User: Which surface of the phage DNA packaging protein does this nanobody cover?
Target: MSMAVTGLITLEEAKAYLRIDGNEEDDLIARLIASSERLCLDTLRKEEPEETAAFKMAVLFSVAYLYEHREDADYHNLLLTLRSLLFGERKEAF
Starting nanobody: QVQLVESGGGSVQAGGSLRLSCAASGNTFSVMLYGWFRQGPGKEREGVASIFTRRGGTYYTDSVKGRFTISQDNAKNTIYLQMNSLKPEDTAMYFCAGFVGGRGSSRRGTAAPYWGRGTQVTVSS

Predicted starting complex, target first:
Amino acid sequence: MSMAVTGLITLEEAKAYLRIDGNEEDDLIARLIASSERLCLDTLRKEEPEETAAFKMAVLFSVAYLYEHREDADYHNLLLTLRSLLFGERKEAF
Amino acid sequence: QVQLVESGGGSVQAGGSLRLSCAASGNTFSVMLYGWFRQGPGKEREGVASIFTRRGGTYYTDSVKGRFTISQDNAKNTIYLQMNSLKPEDTAMYFCAGFVGGRGSSRRGTAAPYWGRGTQVTVSS
């Protein structure tokens, strides 16, 4: 079993971040957590999650983005943002 | 196109407090999440706190929970980090970041996150 999909961002943490009080969307949110952890791990090219604030922030960003934009998600821009979060890229002025 | 300017850094003795500000300007409607990051001497940059702009949900790294509070003032387009009970290990350059992802974000060149230039916080024992 991959360690990628459990333990780092709980359902309760994601719901708190989204400020969702009910349980009606628990299955959706759990799936978004799993998908978001997968995206972050794929971006890092790692099999195991990192216990860093940057990783957790990246996962939470992805969950929130997909929660709000499921039907029109721009996965290219999402992945670019995740790469910047996970690798600490800074904005460059030219 | 979002500009972020941090202020409020400085020197303080352990146990003291500081309030950091991050003034946002430009197309701030597109920012979905603001975050505070820090980089201490000889260390990699680490996340500190974040706030989800539309719903106000917050996240804190474990080392600052209960001591730091992130908040936003939409009327002023400003994000704050209230830092209480400061410790020497909180010494770092603090950066504000804005992460786009909402409706209205550009598909070609504005999806990248925006970073401020940083403000120094120094906590002496």
């Amino acid at each position: 079993m991959s360690m990628a999909v459990t333990g780092l961002i709980t359902l309760e943490e994601a719901k708190a971040y989204l400020r969702i009080d009910g349980n009606e969307e628990d299955d959706l949110i759990a799936r978004l957590i799993a998908s978001s952890e997968r995206l972050c791990l794929d971006t890092l090219r790692k099999e195991e999650p990192e216990e860093t604030a940057a990783f957790k922030m990246a996962v939470l960003f992805s969950v929130a983005y997909l929660y709000e934009h499921r039907e029109d998600a721009d996965y290219h821009n999402l992945l670019l943002t995740l790469r910047s979060l996970l690798f600490g890229e800074r904005k460059e002025a030219f | 196109q979002v500009q972020l300017v941090e202020s409020g850094g400085g020197s303080v003795q352990a146990g003291g407090s500081l309030r950091l500000s991050c003034a946002a300007s430009g197309n701030t409607f597109s920012v979905m999440l603001y975050g505070w990051f820090r980089q201490g001497p000889g260390k990699e940059r680490e996340g500190v706190a974040s706030i989800f702009t539309r719903r106000g949900g917050t996240y804190y790294t474990d080392s600052v929970k209960g001591r730091f509070t992130i908040s936003q003032d939409n009327a002023k387009n400003t994000i704050y980090l209230q830092m209480n009970s400061l410790k020497p290990e909180d010494t770092a350059m603090y950066f504000c970041a804005g992460f786009v992802g909402g409706r209205g974000s550009s598909r070609r060149g504005t999806a990248a996150p925006y970073w401020g230039r940083g403000t120094q916080v120094t906590v002496s024992s």

Expert: It covers a mostly helical face, where the target's Y17, M57, F61 and L85 offer greasy surface and its E68 offers a charge. Numbering runs sequentially along each chain, without an antibody scheme. The structures and binding effects here are a model's informed guesses, and none is measured.

User: Is the mutant with F to R at position 99 a stronger binder?

Expert: No, it is predicted to be far weaker, so the starting design remains the current lead. F99, in the binder's CDR3 loop, rests against target T81 and L85. With arginine there is no reliable placement of the binder, probably because a charge suits this largely nonpolar patch poorly.

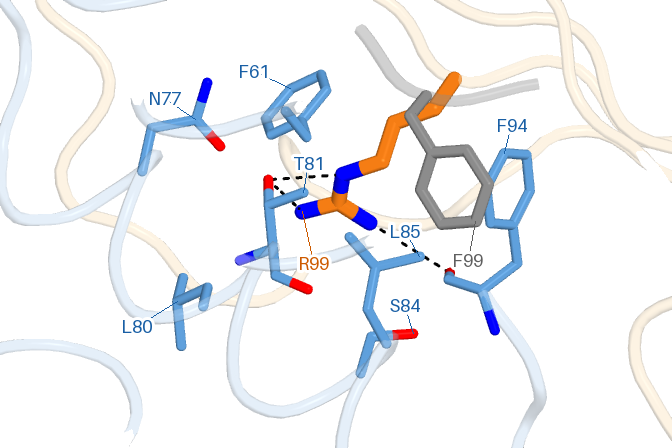
F to R at position 99, with the old side chain gray, the new one orange, and target residues including T81 and L85 blue. In every panel, a dashed line is a polar contact in that particular model; the discussion ignores those that don't recur across predictions.

User: Would F to N at position 52 compromise the binder's hold?

Expert: Unlikely; the hold is predicted to tighten, and this mutant becomes the current lead. In CDR2, F52 lies against target Y17, A64 and E68. Asparagine keeps only the Y17 contact but adds a hydrogen bond to that residue's backbone, suggesting that a well-placed polar group is worth more here than bulk.

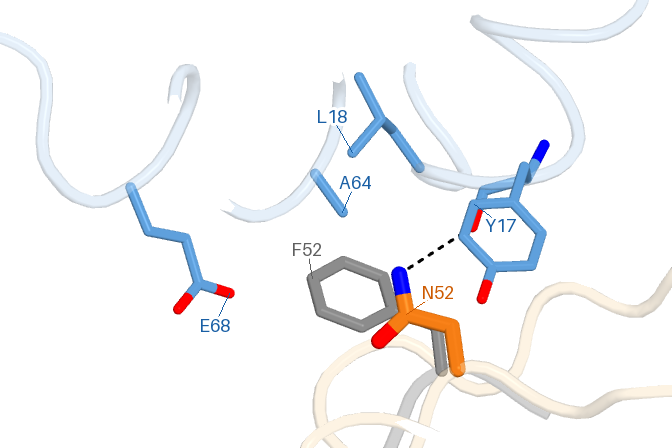
F to N at position 52, near target Y17, A64 and E68.

User: Does the binder attach better after N to G at position 52, R to K at 54, G to A at 57 and V to A at 100?

Expert: No, its predicted attachment is much poorer, with no convincing bound arrangement. Binder R54, G57 and V100 only graze the target in the current lead, whereas N52 bonds to target Y17. Losing that bond may matter, but the replacements cannot be judged separately.

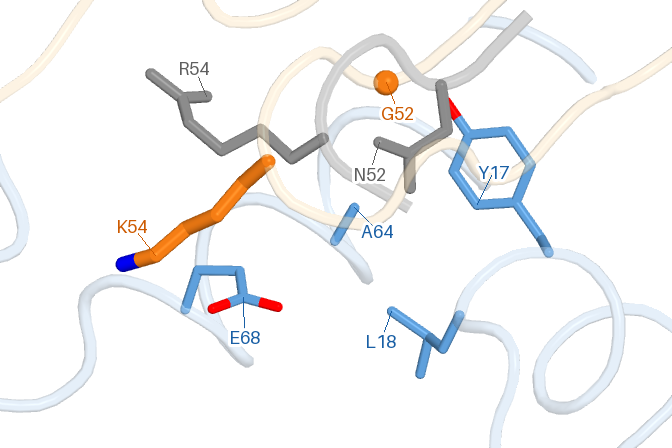
R to K at position 54 and N to G at 52, near target Y17 and E68.

User: Tell me plainly whether Y to W at position 59 helps or harms.

Expert: It harms predicted binding, so tyrosine stays. This CDR2 residue lies along target A53, K56, M57 and L60. Tryptophan keeps all of those and also reaches target Y17, so the contacts do not explain the loss.

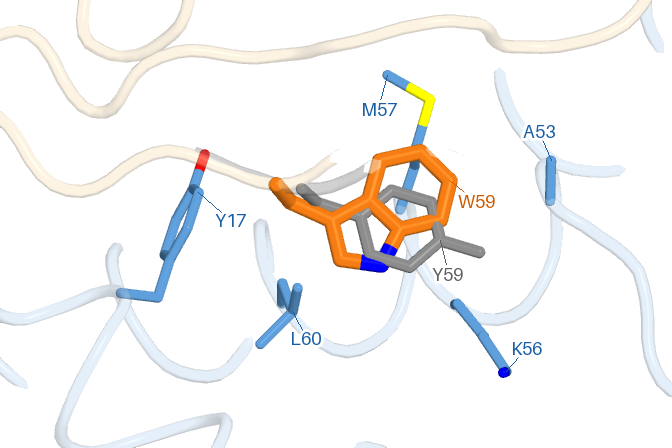
Y to W at position 59, beside target Y17, K56, M57 and L60.

User: Is G to A at position 104 a favourable change?

Expert: Yes, the prediction is favourable, and it joins the current lead. The CDR3 glycine has no lasting contact, while alanine hydrogen-bonds through its backbone to target D72. Binder W115 also gains target G88, and binder M32 loses target A64. Since the new bonds use the main chain, alanine may work by steadying the loop.

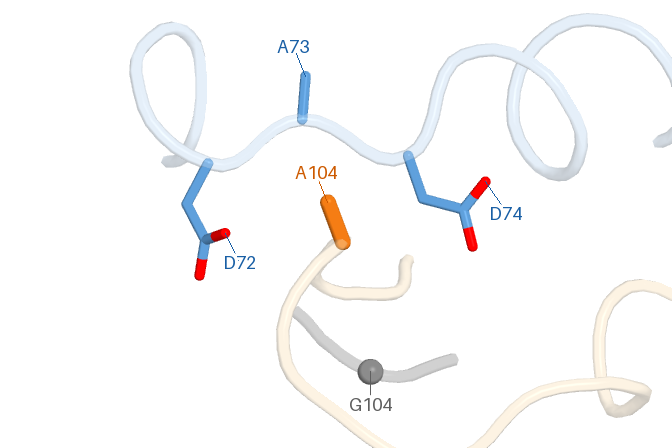
G to A at position 104 near target D72 and D74, with the old binder laid onto the new pose.

User: Do G to A at position 56, F to P at 99, R to K at 103 and A to S at 111 compromise binding relative to the current lead?

Expert: Yes, severely in the prediction, which finds no dependable pose. In the current lead, binder F99 sits among target F61, T81, S84 and L85, and binder R103 forms a salt bridge with target D72. Binder A111 meets target N77 and L80, while binder G56 hardly participates. Removing the aromatic ring is a plausible cause, though it is not isolated here.

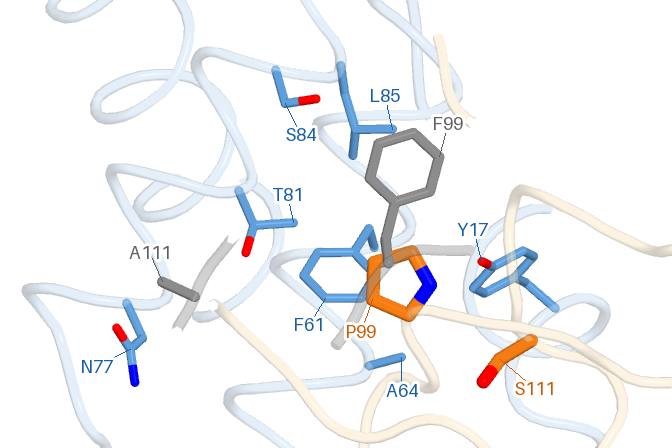
F to P at position 99 and A to S at 111, near target F61, N77, T81 and L85.

User: Does A to G at position 112 make a stronger binder?

Expert: No, it is expected to bind about as well, and alanine stays. Neither residue makes steady contact from this CDR3 position, so the methyl group appears to contribute little in this pose.

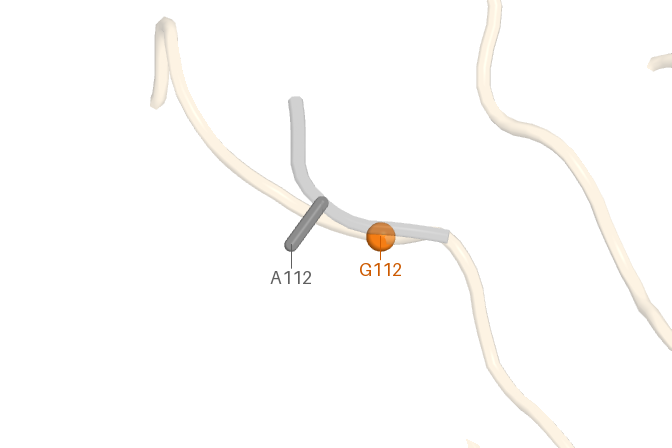
A to G at position 112, with no target residue close enough to draw.

User: Would M to F at position 32 loosen the hold?

Expert: Yes, the modelled hold is much weaker. M32 in CDR1 touches target F61, Y65 and H69, and phenylalanine keeps only F61. The binder shifts, and its Y59, F99 and W115 lose target A53, S84 and G88, respectively. A rigid ring probably cannot follow this surface as flexible methionine does.

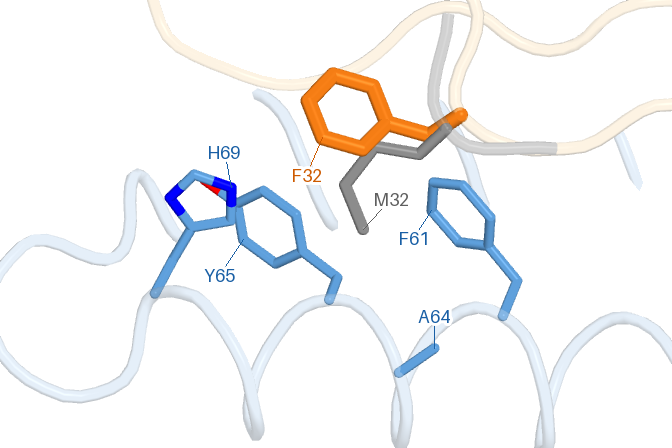
M to F at position 32, beside target F61, Y65 and H69.

User: Is attachment better after G to D at position 35, G to L at 57, G to W at 102 and S to R at 105?

Expert: No, it is predicted to be far worse, without a trustworthy pose. In the current lead, the backbone of binder G102 bonds to target Y65, and binder S105 bonds to target D72. Binder G35 skims target M57, and binder G57 skims the region around target Y17. Every replacement adds bulk, so crowding is plausible, but none can be singled out.

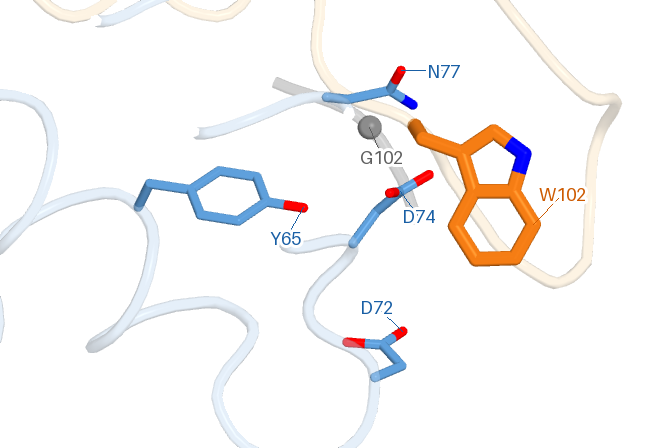
G to W at position 102, near target Y65, D72, D74 and N77.

User: Does P to L at position 113 help or harm?

Expert: It helps predicted binding and gives a new current lead. The CDR3 proline touches target S84, whereas leucine reaches target T81 and L85, plausibly a better nonpolar match. The pose also moves: binder L33 gains target Y17 and A64, binder M32 trades target F61 for E68, and binder S50 and Y59 lose target M57 and A53, respectively. The benefit may therefore extend beyond the leucine's own contacts.

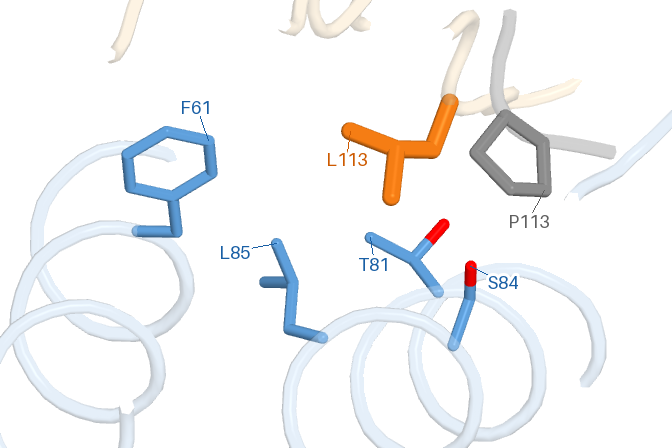
P to L at position 113, beside target T81, S84 and L85.

User: Is it favourable to combine G to I at position 102, A to G at 104, A to Y at 111 and L to S at 113?

Expert: Yes, it is predicted to be favourable, and all four enter the current lead. Binder I102 keeps the backbone bond to target Y65 and adds packing against target N77 and F94. At binder position 104, backbone bonding moves from target D72 to D74. Binder residue 111 leaves target Y65, N77 and D74 for K91 and A93, and binder S113 exchanges leucine's packing for a hydrogen bond to target S84.

The pose shifts too, giving binder G57 a backbone bond with target Y17, while binder L33 and F37 shed some packing. Engaging the target's C-terminal tail may explain the gain, but no single replacement can take the credit.

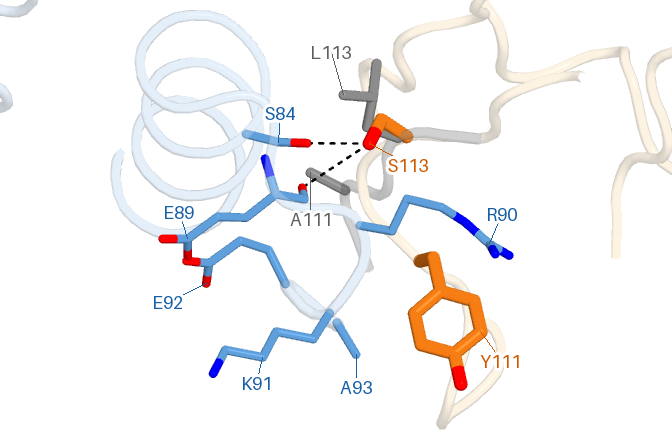
A to Y at position 111 and L to S at 113 near target S84, K91 and A93, with the old binder laid onto the new pose.

User: Do G to A at position 101, Y to S at 111, A to S at 112 and S to P at 113 compromise binding?

Expert: Yes, computed binding falls sharply. Binder A101 settles against target Y65, but binder S111 loses target K91 and A93. Binder residue 112 gives up its packing on target E92 and F94 and its backbone bond to E92, and binder P113 loses the bond to target S84. Together, the replacements seem to release CDR3 from the tail.

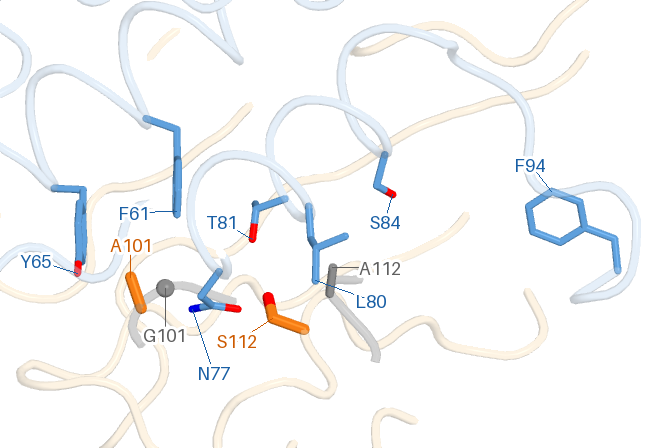
A to S at position 112 and G to A at 101, near target Y65, T81 and F94.

User: Is the mutant with S to N at position 113 a stronger binder?

Expert: No, it is predicted to be weaker, so serine stays. Asparagine still touches target S84, but its hydrogen bond goes to the backbone of target R90 instead. In this pose, the short hydroxyl may simply fit better than the longer amide.

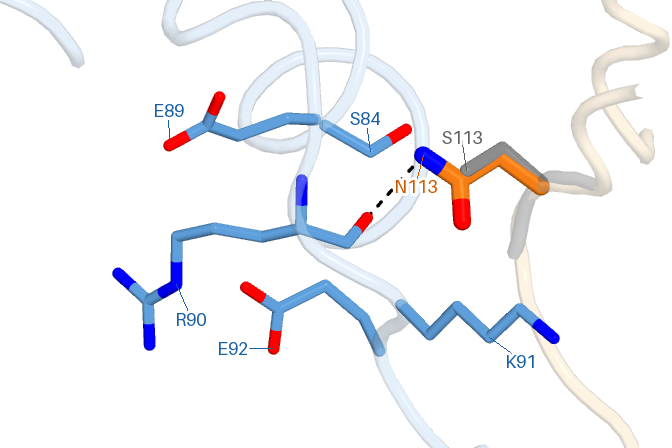
S to N at position 113, beside target S84 and R90.

User: Would G to P at position 57 compromise the hold?

Expert: Yes, a large loss is predicted. Proline leans on target Y17 but loses the CDR2 glycine's main-chain bond to it, as might be expected of a residue with no backbone NH. Binder N52 also loses its bond to Y17, and binder Y59 its packing there. New contacts elsewhere apparently do not compensate.

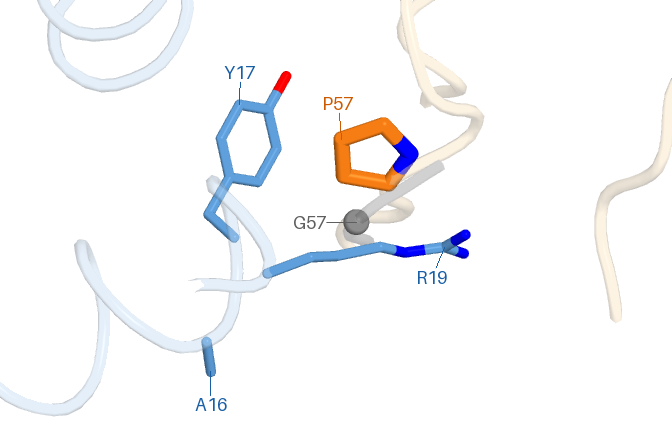
G to P at position 57, near target A16, Y17 and R19.

User: Does the binder attach better after A to W at position 112?

Expert: No, predicted attachment is far poorer, and no clear pose emerges. In the current lead, binder A112 now nestles against target T81, E92 and F94 and shares a backbone bond with E92. A position that earlier makes no steady contact probably now has too little room for tryptophan.

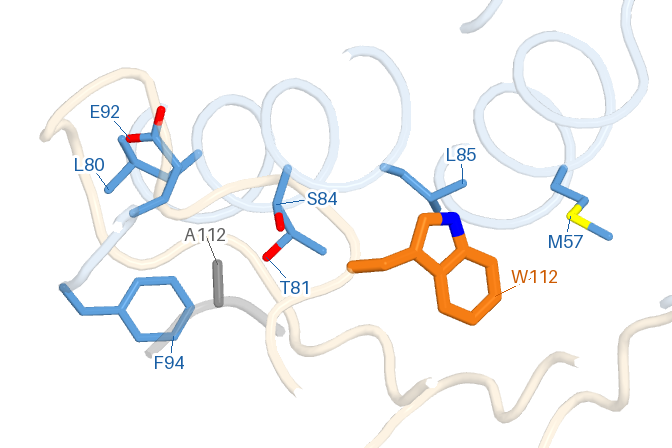
A to W at position 112 near target T81, E92 and F94, with the mutant laid onto the earlier design's pose.

User: Plainly, does S to K at position 50 help or harm?

Expert: It greatly harms modelled binding, leaving the binder without a credible placement. The small CDR2 serine sits against target M57. Lysine is long and charged, likely a poor match for this close, hydrophobic neighbour.

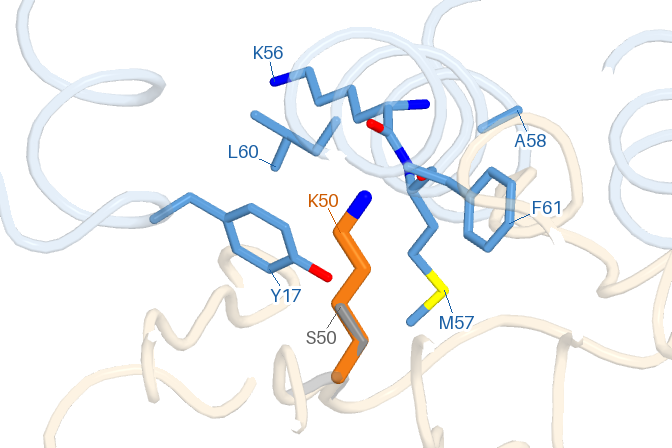
S to K at position 50 near target K56, M57 and L60, with the mutant laid onto the earlier design's pose.

User: Is F to Y at position 99 favourable?

Expert: No, the prediction is strongly unfavourable. Binder F99 contacts target F61, T81 and L85, while tyrosine keeps only L85 of these and picks up S84. Despite some new packing elsewhere, binder N52 and G57 lose their bonds to target Y17, and binder V100 its bond to target T81. As with arginine, a polar tip seems to suit this patch badly.

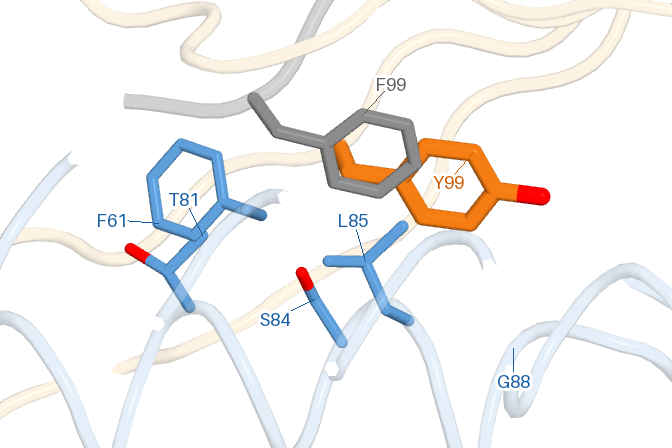
F to Y at position 99, beside target F61, T81, S84 and L85.

User: Which design comes out best overall?

Expert: The current lead does, with this sequence: QVQLVESGGGSVQAGGSLRLSCAASGNTFSVMLYGWFRQGPGKEREGVASINTRRGGTYYTDSVKGRFTISQDNAKNTIYLQMNSLKPEDTAMYFCAGFVGIRGSSRRGTYASYWGRGTQVTVSS

It carries F to N at position 52, G to I at 102, A to Y at 111 and P to S at 113, with position 104 back to glycine. It is predicted to bind far better than the starting design, and its interface is modelled with confidence.

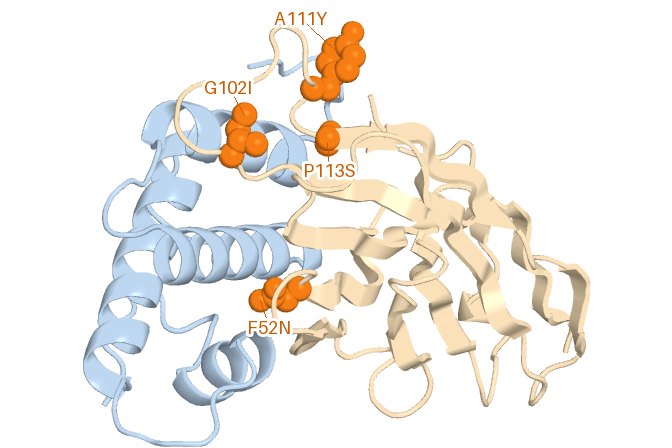
The whole final complex, with the target pale blue, the binder pale orange, and side chains that differ from the start as orange spheres.

User: What does this target want from a binder?

Expert: The predictions favour a hydrophobic centre, with binder F99 on target F61, T81 and L85, flexible binder M32 on target F61 and Y65, and binder Y59 along the helix bearing target M57. Around it, they favour hydrogen bonds from binder N52 and G57 to the backbone of target Y17. The best design also keeps salt bridges from binder R55 and R103 to target E68 and D72, though neither is tested alone.

In CDR3, they favour binder I102, Y111, a small A112 and a short polar S113 as a set, engaging the target's tail and nearby helix. They disfavour polar or charged groups at binder position 99, a rigid ring at 32, lysine at 50, proline at 57, and tryptophan at 59 or 112.